The target is the IIA subunit of a mannose/fructose/sorbose-family PTS system from Bacillaceae, possibly one domain of a longer protein. Such subunits relay phosphate during bacterial sugar uptake.

Target sequence: MLEFKNLKGVGIEMKAIVVTTHGTLCKGLLETAEMMVGHLENTFSLSLDGEGITKFSESMDKLITDLKNNYDEILILCDLKGGSPYNESMKHFLLNQDVVKVVAGVNLPMFVEVYIQLQSVSLDELHKLAIETGQQSISN

The site combines helices and loops. The helices contribute Met36 and Val37, a stretch from Pro109 to Gln117, and another from Leu129 to Ser137. The loops add Met1 to Phe4, Asn6, His39, Ser120 and Val121. It is a mixed surface: oily residues such as Val112, Ile116 and Leu129 sit among polar ones such as Gln117 and Gln136, with acidic Glu113 and Glu132 nearby.

The binder is a nanobody, a single antibody domain that usually meets its target through three loops, CDR1, CDR2 and CDR3. Its residues are numbered straight along the chain, not by an antibody scheme.

Starting nanobody: QVQLVESGGALVQPGGSLRLSCAASGFTSNFYGMRWYRQAPGKEREWVAGMGAIVGITSYEDSVKGRFTISRDDARNTVYLQMNSLKPEDTAVYYCNVFFRRDYWGQGTQVTVSS

Structure prediction before any mutation:
């Protein structure tokens, strides 16, 4: 049995996931994902809580800055398009469009698929996969 | 214990077809994607095709699109790679890979495409 090797030398960038939401939705989502796939690596969350948008923005800026020291690319999954977590994330996308991508409307299947494929595909492919998986998993 | 076993590798003529299998065992759940990689002599291992864990979205490296098809039989815990219109440049050891908390690899199966 071979252990996972870092594939960065074969053209795959190291990526991190940030899940950011109003309230603790992000934490519940990650806790549920751990039940399915085990300990989560390369995954971070940020909750907009009662301390307000200014503190949230400062926390997001620090998180993204710190992640850029250890990761080449970042995919941000938000709860609601147009909400503060989304708008703050889009600020970082607009400043660094080749490093940061943003998806709104996160659900559990979207996160789990992104996590499983995180280091296997390009950021552009991962971004498309997130949207497709999230949409296709909604059914009767 | 987790095991991945590839089979179906063979010598085939250019233009021929081959079906590879990857049997998975020892996983505690079905929430895992499966991927195919290949490694030609003197080259690095490269990704060929993948199937998502959740809804089964498939993806392919550009040089194999339209020729290779990945599929899954959940009842048998087996993933297949149907390879059509084989070319000499498809010659490689093909590896099955699953990520479930970490990467798991099979031992590989040799595919040789030559006259």
């Amino acid at each position: 049995m071979l252990e996972f090797k870092n594939l960065k030398g074969v053209g795959i960038e190291m990526k991190a996931i940030v899940v950011t939401t109003h309230g603790t939705l992000c934490k519940g989502l990650l806790e549920t994902a751990e039940m399915m796939v085990g300990h989560l690596e390369n995954t971070f969350s940020l909750s907009l809580d009662g301390e307000g948008i200014t503190k949230f923005s400062e926390s997001m800026d620090k998180l993204i800055t710190d992640l850029k020291n250890n990761y080449d690319e970042i995919l941000i999954l938000c709860d609601l398009k147009g909400g503060s977590p989304y708008n703050e994330s889009m600020k970082h996308f607009l400043l660094n469009q080749d490093v940061v991508k943003v998806v709104a409307g996160v659900n559990l299947p979207m996160f789990v698929e992104v996590y499983i494929q995180l280091q296997s595909v390009s950021l552009d492919e991962l971004h498309k996969l997130a949207i497709e998986t999230g949409q296709q998993s909604i059914s009767n | 214990q987790v095991q991945l076993v590839e089979s179906g590798g063979a010598l085939v003529q250019p233009g021929g077809s081959l079906r590879l299998s990857c049997a998975a065992s020892g996983f505690t759940s079905n929430f895992y994607g499966m991927r195919w990689y290949r490694q030609a002599p003197g080259k690095e291992r490269e990704w060929v095709a993948g199937m998502g864990a959740i809804v089964g979205i498939t993806s392919y490296e550009d040089s194999v699109k339209g020729r290779f098809t990945i599929s899954r039989d959940d009842a048998r815990n087996t993933v297949y790679l149907q390879m059509n219109s084989l070319k000499p440049e498809d010659t490689a050891v093909y590896y099955c890979n699953v990520f479930f908390r970490r990467d798991y690899w099979g031992q590989g199966t040799q595919v040789t495409v030559s006259s």

Both the structures and the outcomes here are computed, and no experiment has yet tested whether any of these designs binds. Each mutant is compared with the incumbent, the best design so far, and replaces it only by scoring above it. The starting design is the first incumbent, and the modelling cannot place it on the target with confidence.

The first mutant carries R35K, a substitution in CDR1, and it scores below the incumbent. Lysine keeps arginine's positive charge but has a smaller, simpler end group. Neither version has a reliable modelled pose, so the contacts cannot say why the exchange costs anything. Arg35 stays.

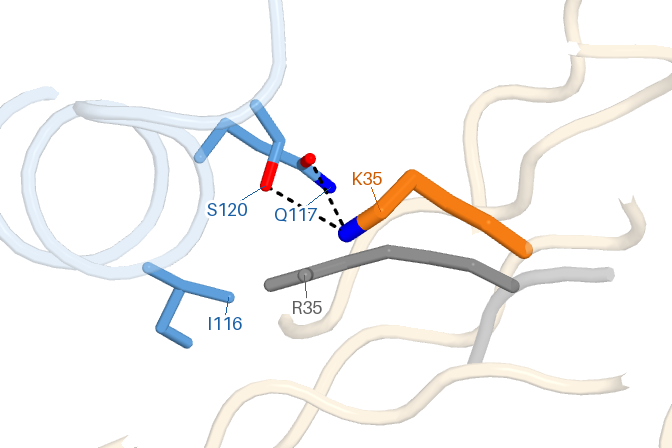
R35K in CDR1, with the old side chain in gray, the new one in orange and the target's Ile116, Gln117 and Ser120 in blue. The close-ups each come from a single predicted structure, whose polar contacts are dashed; the discussion ignores those that don't recur across predictions.

I57Y+Y104I puts an aromatic residue into CDR2 and takes one out of CDR3. This mutant scores level with the incumbent, so neither substitution is carried forward. With no dependable pose before or after, there are no contacts to interpret, and two opposite effects could be hidden in the tie.

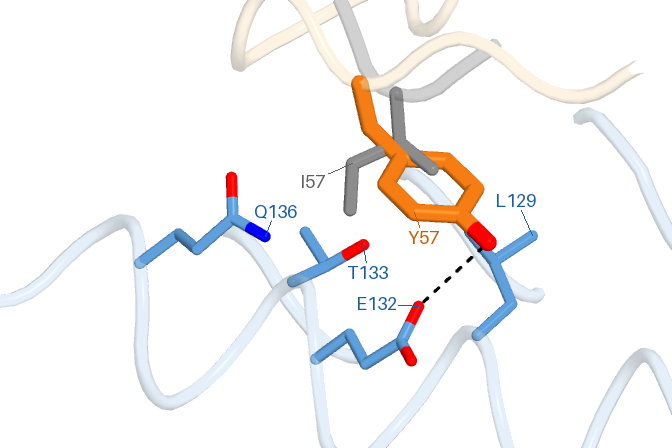
I57Y in CDR2, drawn with the target's Leu129, Glu132, Thr133 and Gln136.

S59Y, also in CDR2, scores above the incumbent and is predicted to stabilize the complex. The modelled pose is now one that can be read: Tyr59 hydrogen-bonds to the target's Gln117 and rests against its Val121 and Leu129. Tyrosine probably suits this spot because it offers both a broad aromatic face for the oily residues and a polar group for the glutamine, where serine is small. The mutant becomes the incumbent.

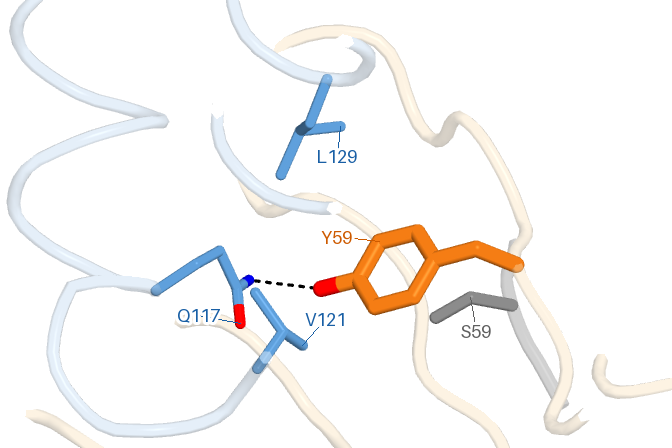
S59Y in CDR2, drawn with the target's Gln117, Val121 and Leu129.

A53L enlarges a small CDR2 residue, and the mutant scores below the incumbent. Ala53 has two roles in the incumbent: its backbone hydrogen-bonds to the target's Glu113, and its side chain sits against Ile116. With leucine, the confident pose is gone. Leucine is oily enough for Ile116, so its extra bulk is the likelier problem. Ala53 remains.

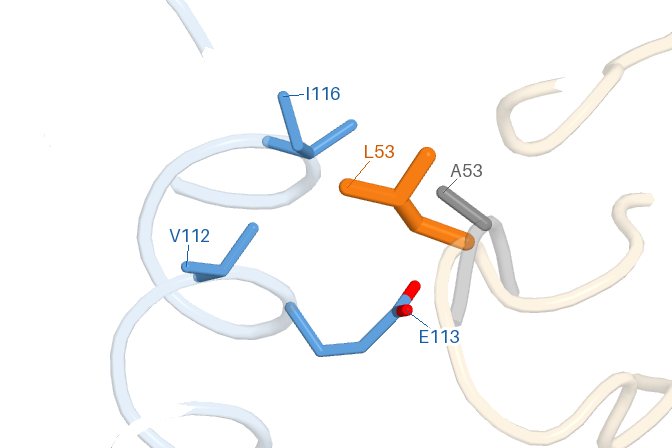
A53L in CDR2, drawn with the target's Val112, Glu113 and Ile116.

F31N+G33K changes two CDR1 residues at once, and the mutant falls far below the incumbent. Phe31 had been packing against the target's Met36, while Gly33 only grazed Ile116 and Gln117. Neither replacement has a trustworthy modelled position. Swapping an oily side chain for polar asparagine beside Met36 is a plausible cause, but so is adding a long, charged lysine at a close-fitting glycine, and the pair cannot be separated. Both originals stay.

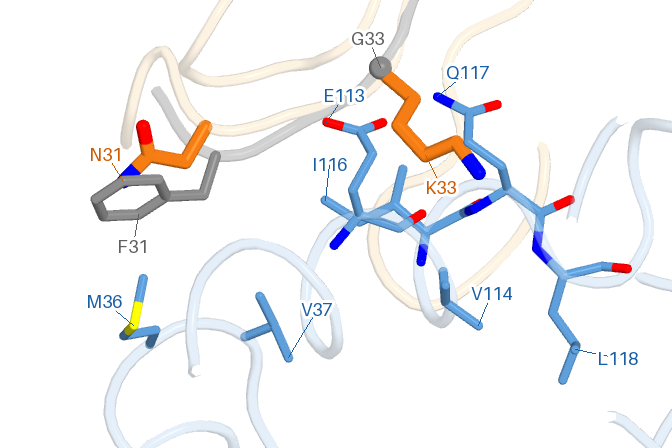
F31N and G33K in CDR1, laid onto the earlier design's pose, with the target's Met36, Glu113, Ile116 and Gln117 among the residues drawn.

I57L makes a subtle exchange in CDR2, one oily side chain for another of the same size, and scores about even with the incumbent. The contacts move more than the score does. Ile57 touched the target's Leu129, Glu132, Thr133 and Gln136, whereas Leu57 keeps only Glu132. The whole pose shifts: the side chain of Ser29 gains a hydrogen bond to the backbone of Met36, and Tyr59 trades Leu129 for Leu2. Gains elsewhere may be offsetting the local loss. Ile57 is retained.

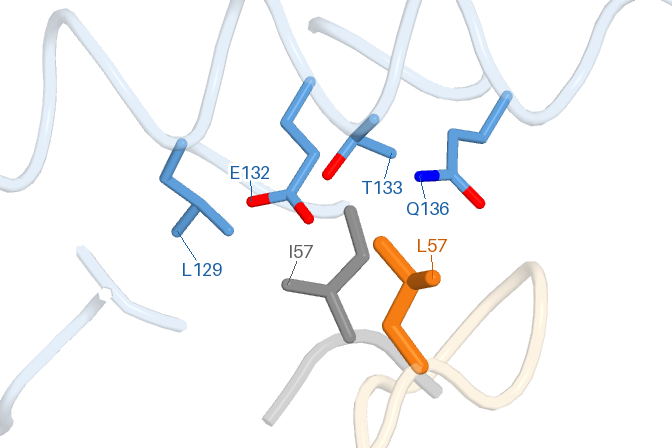
I57L in CDR2, drawn with the target's Leu129, Glu132, Thr133 and Gln136.

With G52R, a long charged side chain replaces none at all in CDR2, and the mutant scores below the incumbent. Gly52 makes only light contact with the target's Glu113 and Gln117. Arginine's charge might look attractive next to a glutamate, yet the modelled pose loses its confidence. The likely reason is size, since glycine sits where there may be little room to spare. Gly52 stays.

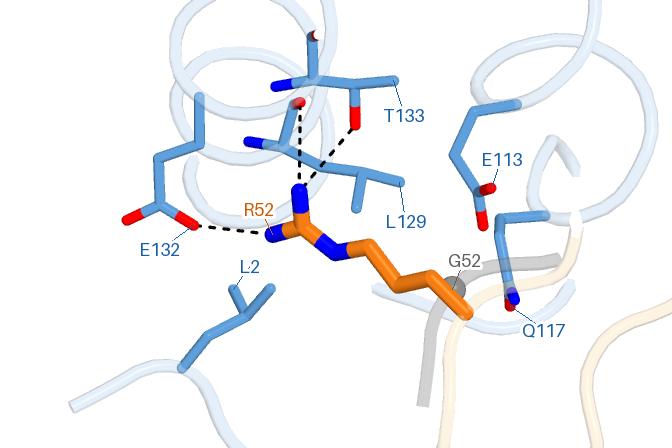
G52R in CDR2, drawn with the target's Glu113, Gln117 and Glu132 among other residues.

F31W+A53P pairs a larger aromatic in CDR1 with a proline in CDR2, and is predicted to destabilize the complex severely. The incumbent's Phe31 packs against the target's Met36, and Ala53 offers its backbone hydrogen bond to Glu113 along with contact to Ile116. Neither new residue can be placed confidently. Proline stiffens the backbone, which could matter where the backbone itself does the bonding, but tryptophan's bulk may be equally to blame. The incumbent is unchanged.

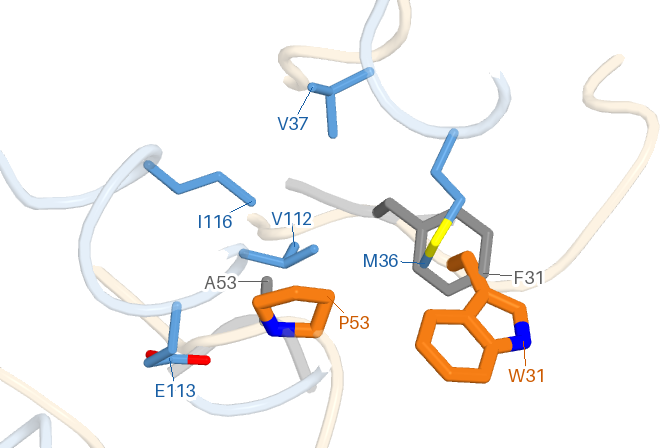
F31W in CDR1 and A53P in CDR2, drawn with the target's Met36, Glu113 and Ile116 among other residues.

Y104F removes only a hydroxyl group from a CDR3 side chain, and the score is essentially the same as the incumbent's. Neither Tyr104 nor Phe104 holds a lasting contact with the target, which fits the flat result. Tyr104 is kept.

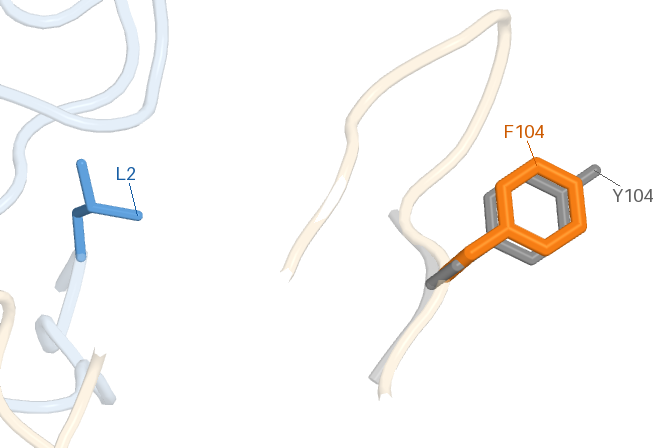
Y104F in CDR3, drawn with the target's Leu2.

V55T+I57E makes two neighboring CDR2 positions more polar, and the mutant lands far below the incumbent. Val55 packs on the target's Thr133 and Ser137, and Ile57 on Leu129, Glu132, Thr133 and Gln136. Once both are replaced, no confident pose remains. Glu57 would bring a negative charge close to the target's own Glu132, so repulsion is a reasonable suspect, though the share owed to V55T is unknown. Val55 and Ile57 both stay.

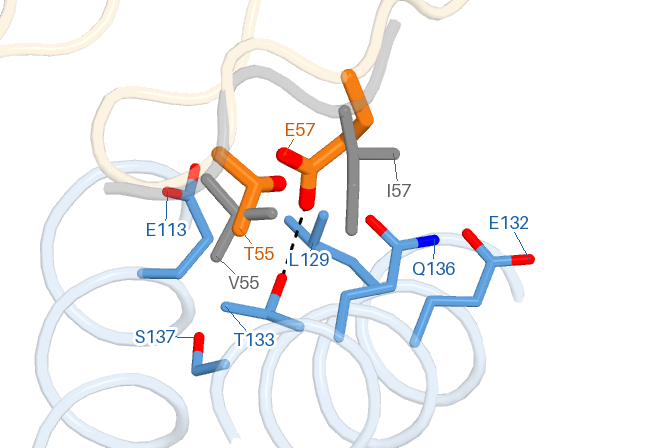
V55T and I57E in CDR2, drawn with the target's Leu129, Glu132, Thr133 and Ser137 among other residues.

F31L+F99V trims two phenylalanines, one in CDR1 and one in CDR3, and the mutant scores far above the incumbent. Leu31 still packs against the target's Met36. Val99 keeps the contact Phe99 had with Ile116 and adds Gln117 and Ser120. The pose also shifts: Arg35 gives up side-chain hydrogen bonds to Ser120 and the backbone of Ile116 but now packs on Phe4, the Tyr37 side chain bonds to the backbone of Phe4, and Trp47 reaches Glu3. Perhaps the smaller side chains let the two surfaces settle together better, but the credit belongs to the pair. This mutant is the new incumbent.

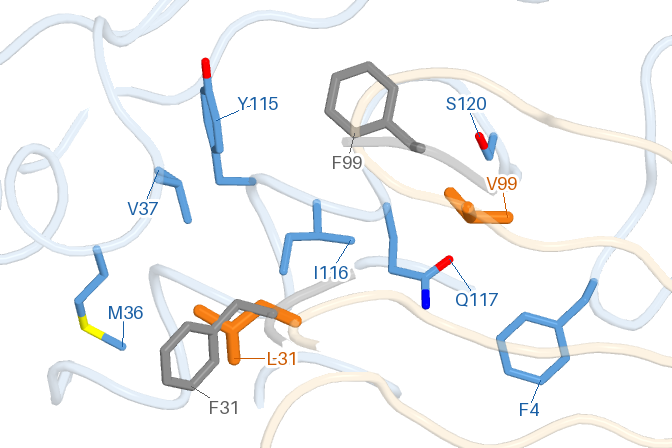
F31L in CDR1 and F99V in CDR3, drawn with the target's Phe4, Met36, Ile116, Gln117 and Ser120 among other residues.

I54W puts the largest natural side chain into the middle of CDR2, and it scores far below the incumbent. Ile54 packs on the target's Pro109, Val112 and Glu113, and its backbone hydrogen-bonds to Glu113. The tryptophan version has no confident pose. As both residues are oily, excess size is the simplest explanation. Ile54 holds its place.

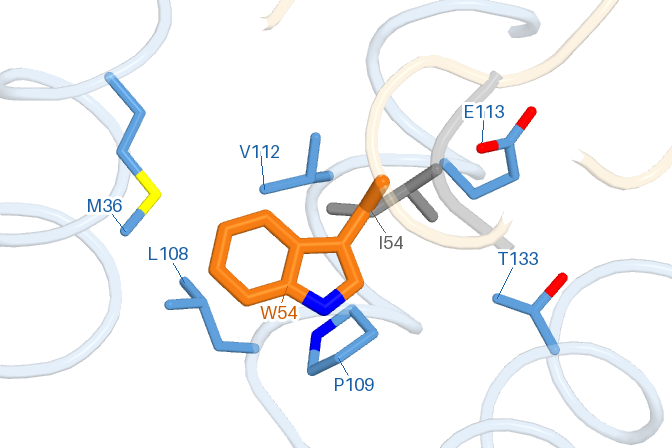
I54W in CDR2, drawn with the target's Pro109, Val112 and Glu113 among other residues.

G33A adds a single methyl group in CDR1, and this mutant scores above the incumbent. Where Gly33 merely brushed the target's Ile116 and Gln117, Ala33 packs properly on Gln117. The small addition seems to fill space without demanding more. Ala33 is carried forward in a new incumbent.

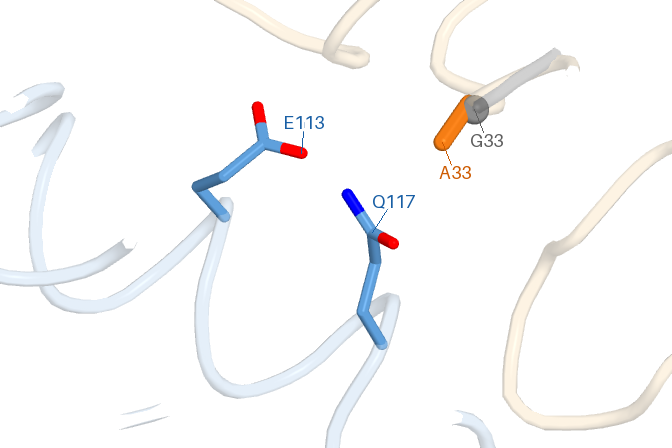
G33A in CDR1, drawn with the target's Glu113 and Gln117.

I57S swaps an oily CDR2 residue for a small polar one and leaves the score about where it was. In the current pose Ile57 packs on the target's Glu132 and Gln136, while Ser57 makes only faint contact with Gln136. Losing that packing apparently costs little, perhaps because the neighbors are themselves polar or charged. Ile57 stays.

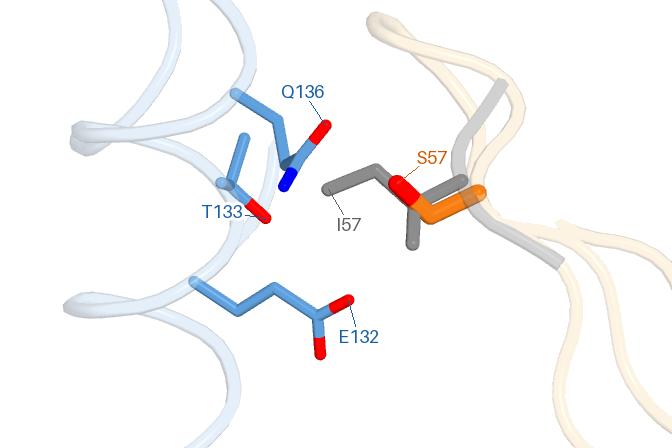
I57S in CDR2, drawn with the target's Glu132, Thr133 and Gln136.

G52Y+V99I enlarges one residue in CDR2 and another in CDR3, and the mutant scores far below the incumbent. Gly52 lightly touches the target's Glu113 and Gln117, and Val99 packs on Gln117 and Ser120. Neither replacement has a confident position. Both add bulk at a close contact, which may be the trouble, but the two effects cannot be told apart. Gly52 and Val99 remain.

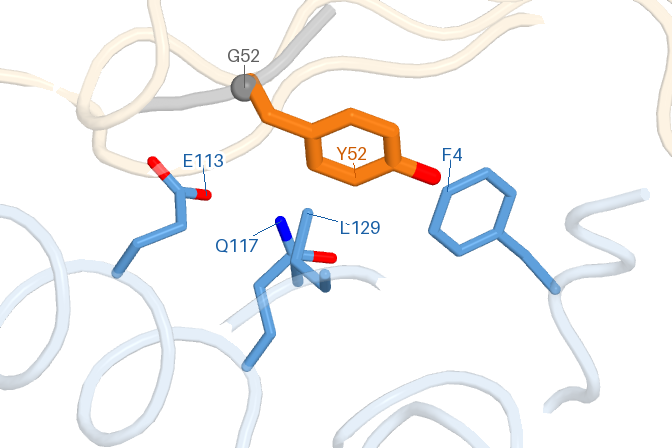
G52Y in CDR2, laid onto the earlier design's pose, with the target's Phe4, Glu113, Gln117 and Leu129.

The overall best is therefore the incumbent that gained G33A. It differs from the starting design by F31L, G33A, S59Y and F99V, scores far above it, and has a confidently modelled interface.

Final nanobody: QVQLVESGGALVQPGGSLRLSCAASGFTSNLYAMRWYRQAPGKEREWVAGMGAIVGITYYEDSVKGRFTISRDDARNTVYLQMNSLKPEDTAVYYCNVVFRRDYWGQGTQVTVSS

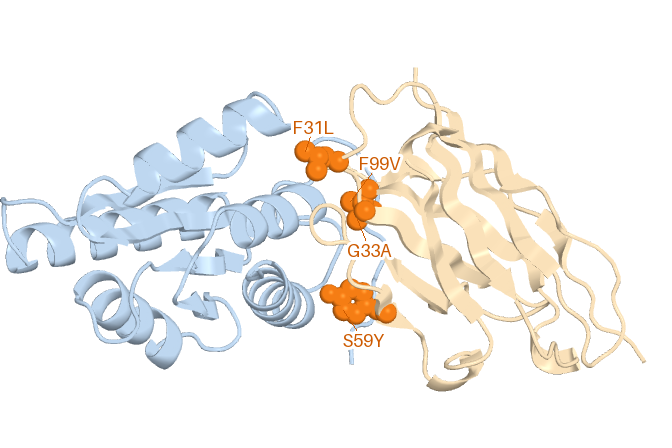
The whole final complex, with the target in pale blue, the binder in pale orange and the side chains that differ from the start as orange spheres.

What this target wants, as far as the predictions go, is a close-fitting CDR2 supported by compact residues in the other loops. In CDR2, Ala53 and Ile54 anchor the binder to the target's Glu113 through their backbones while packing on its oily helix. The models favor small at 53 and mid-sized and oily at 54, and disfavor leucine and tryptophan there respectively. Position 52 is best left as glycine: arginine alone scores lower, and tyrosine fails in a pair. Tyr59 is worth having, since in the final model it packs on Leu2, Phe4 and Leu129 and hydrogen-bonds to Glu132.

Around it, Leu31 meets Met36, Ala33 and Val99 meet Gln117, and Arg35 packs on Phe4 and hydrogen-bonds to Gln117. Compact side chains are favored at 31, 33 and 99, although the gains at 31 and 99 came together. Arginine is preferred over lysine at 35. Position 57 is forgiving, accepting leucine or serine with little change, but glutamate beside Glu132 looks risky, even if that evidence comes from a double substitution. Position 104 seems to matter little. The main things to avoid are bulk where the fit is already close and negative charge facing the target's acidic residues.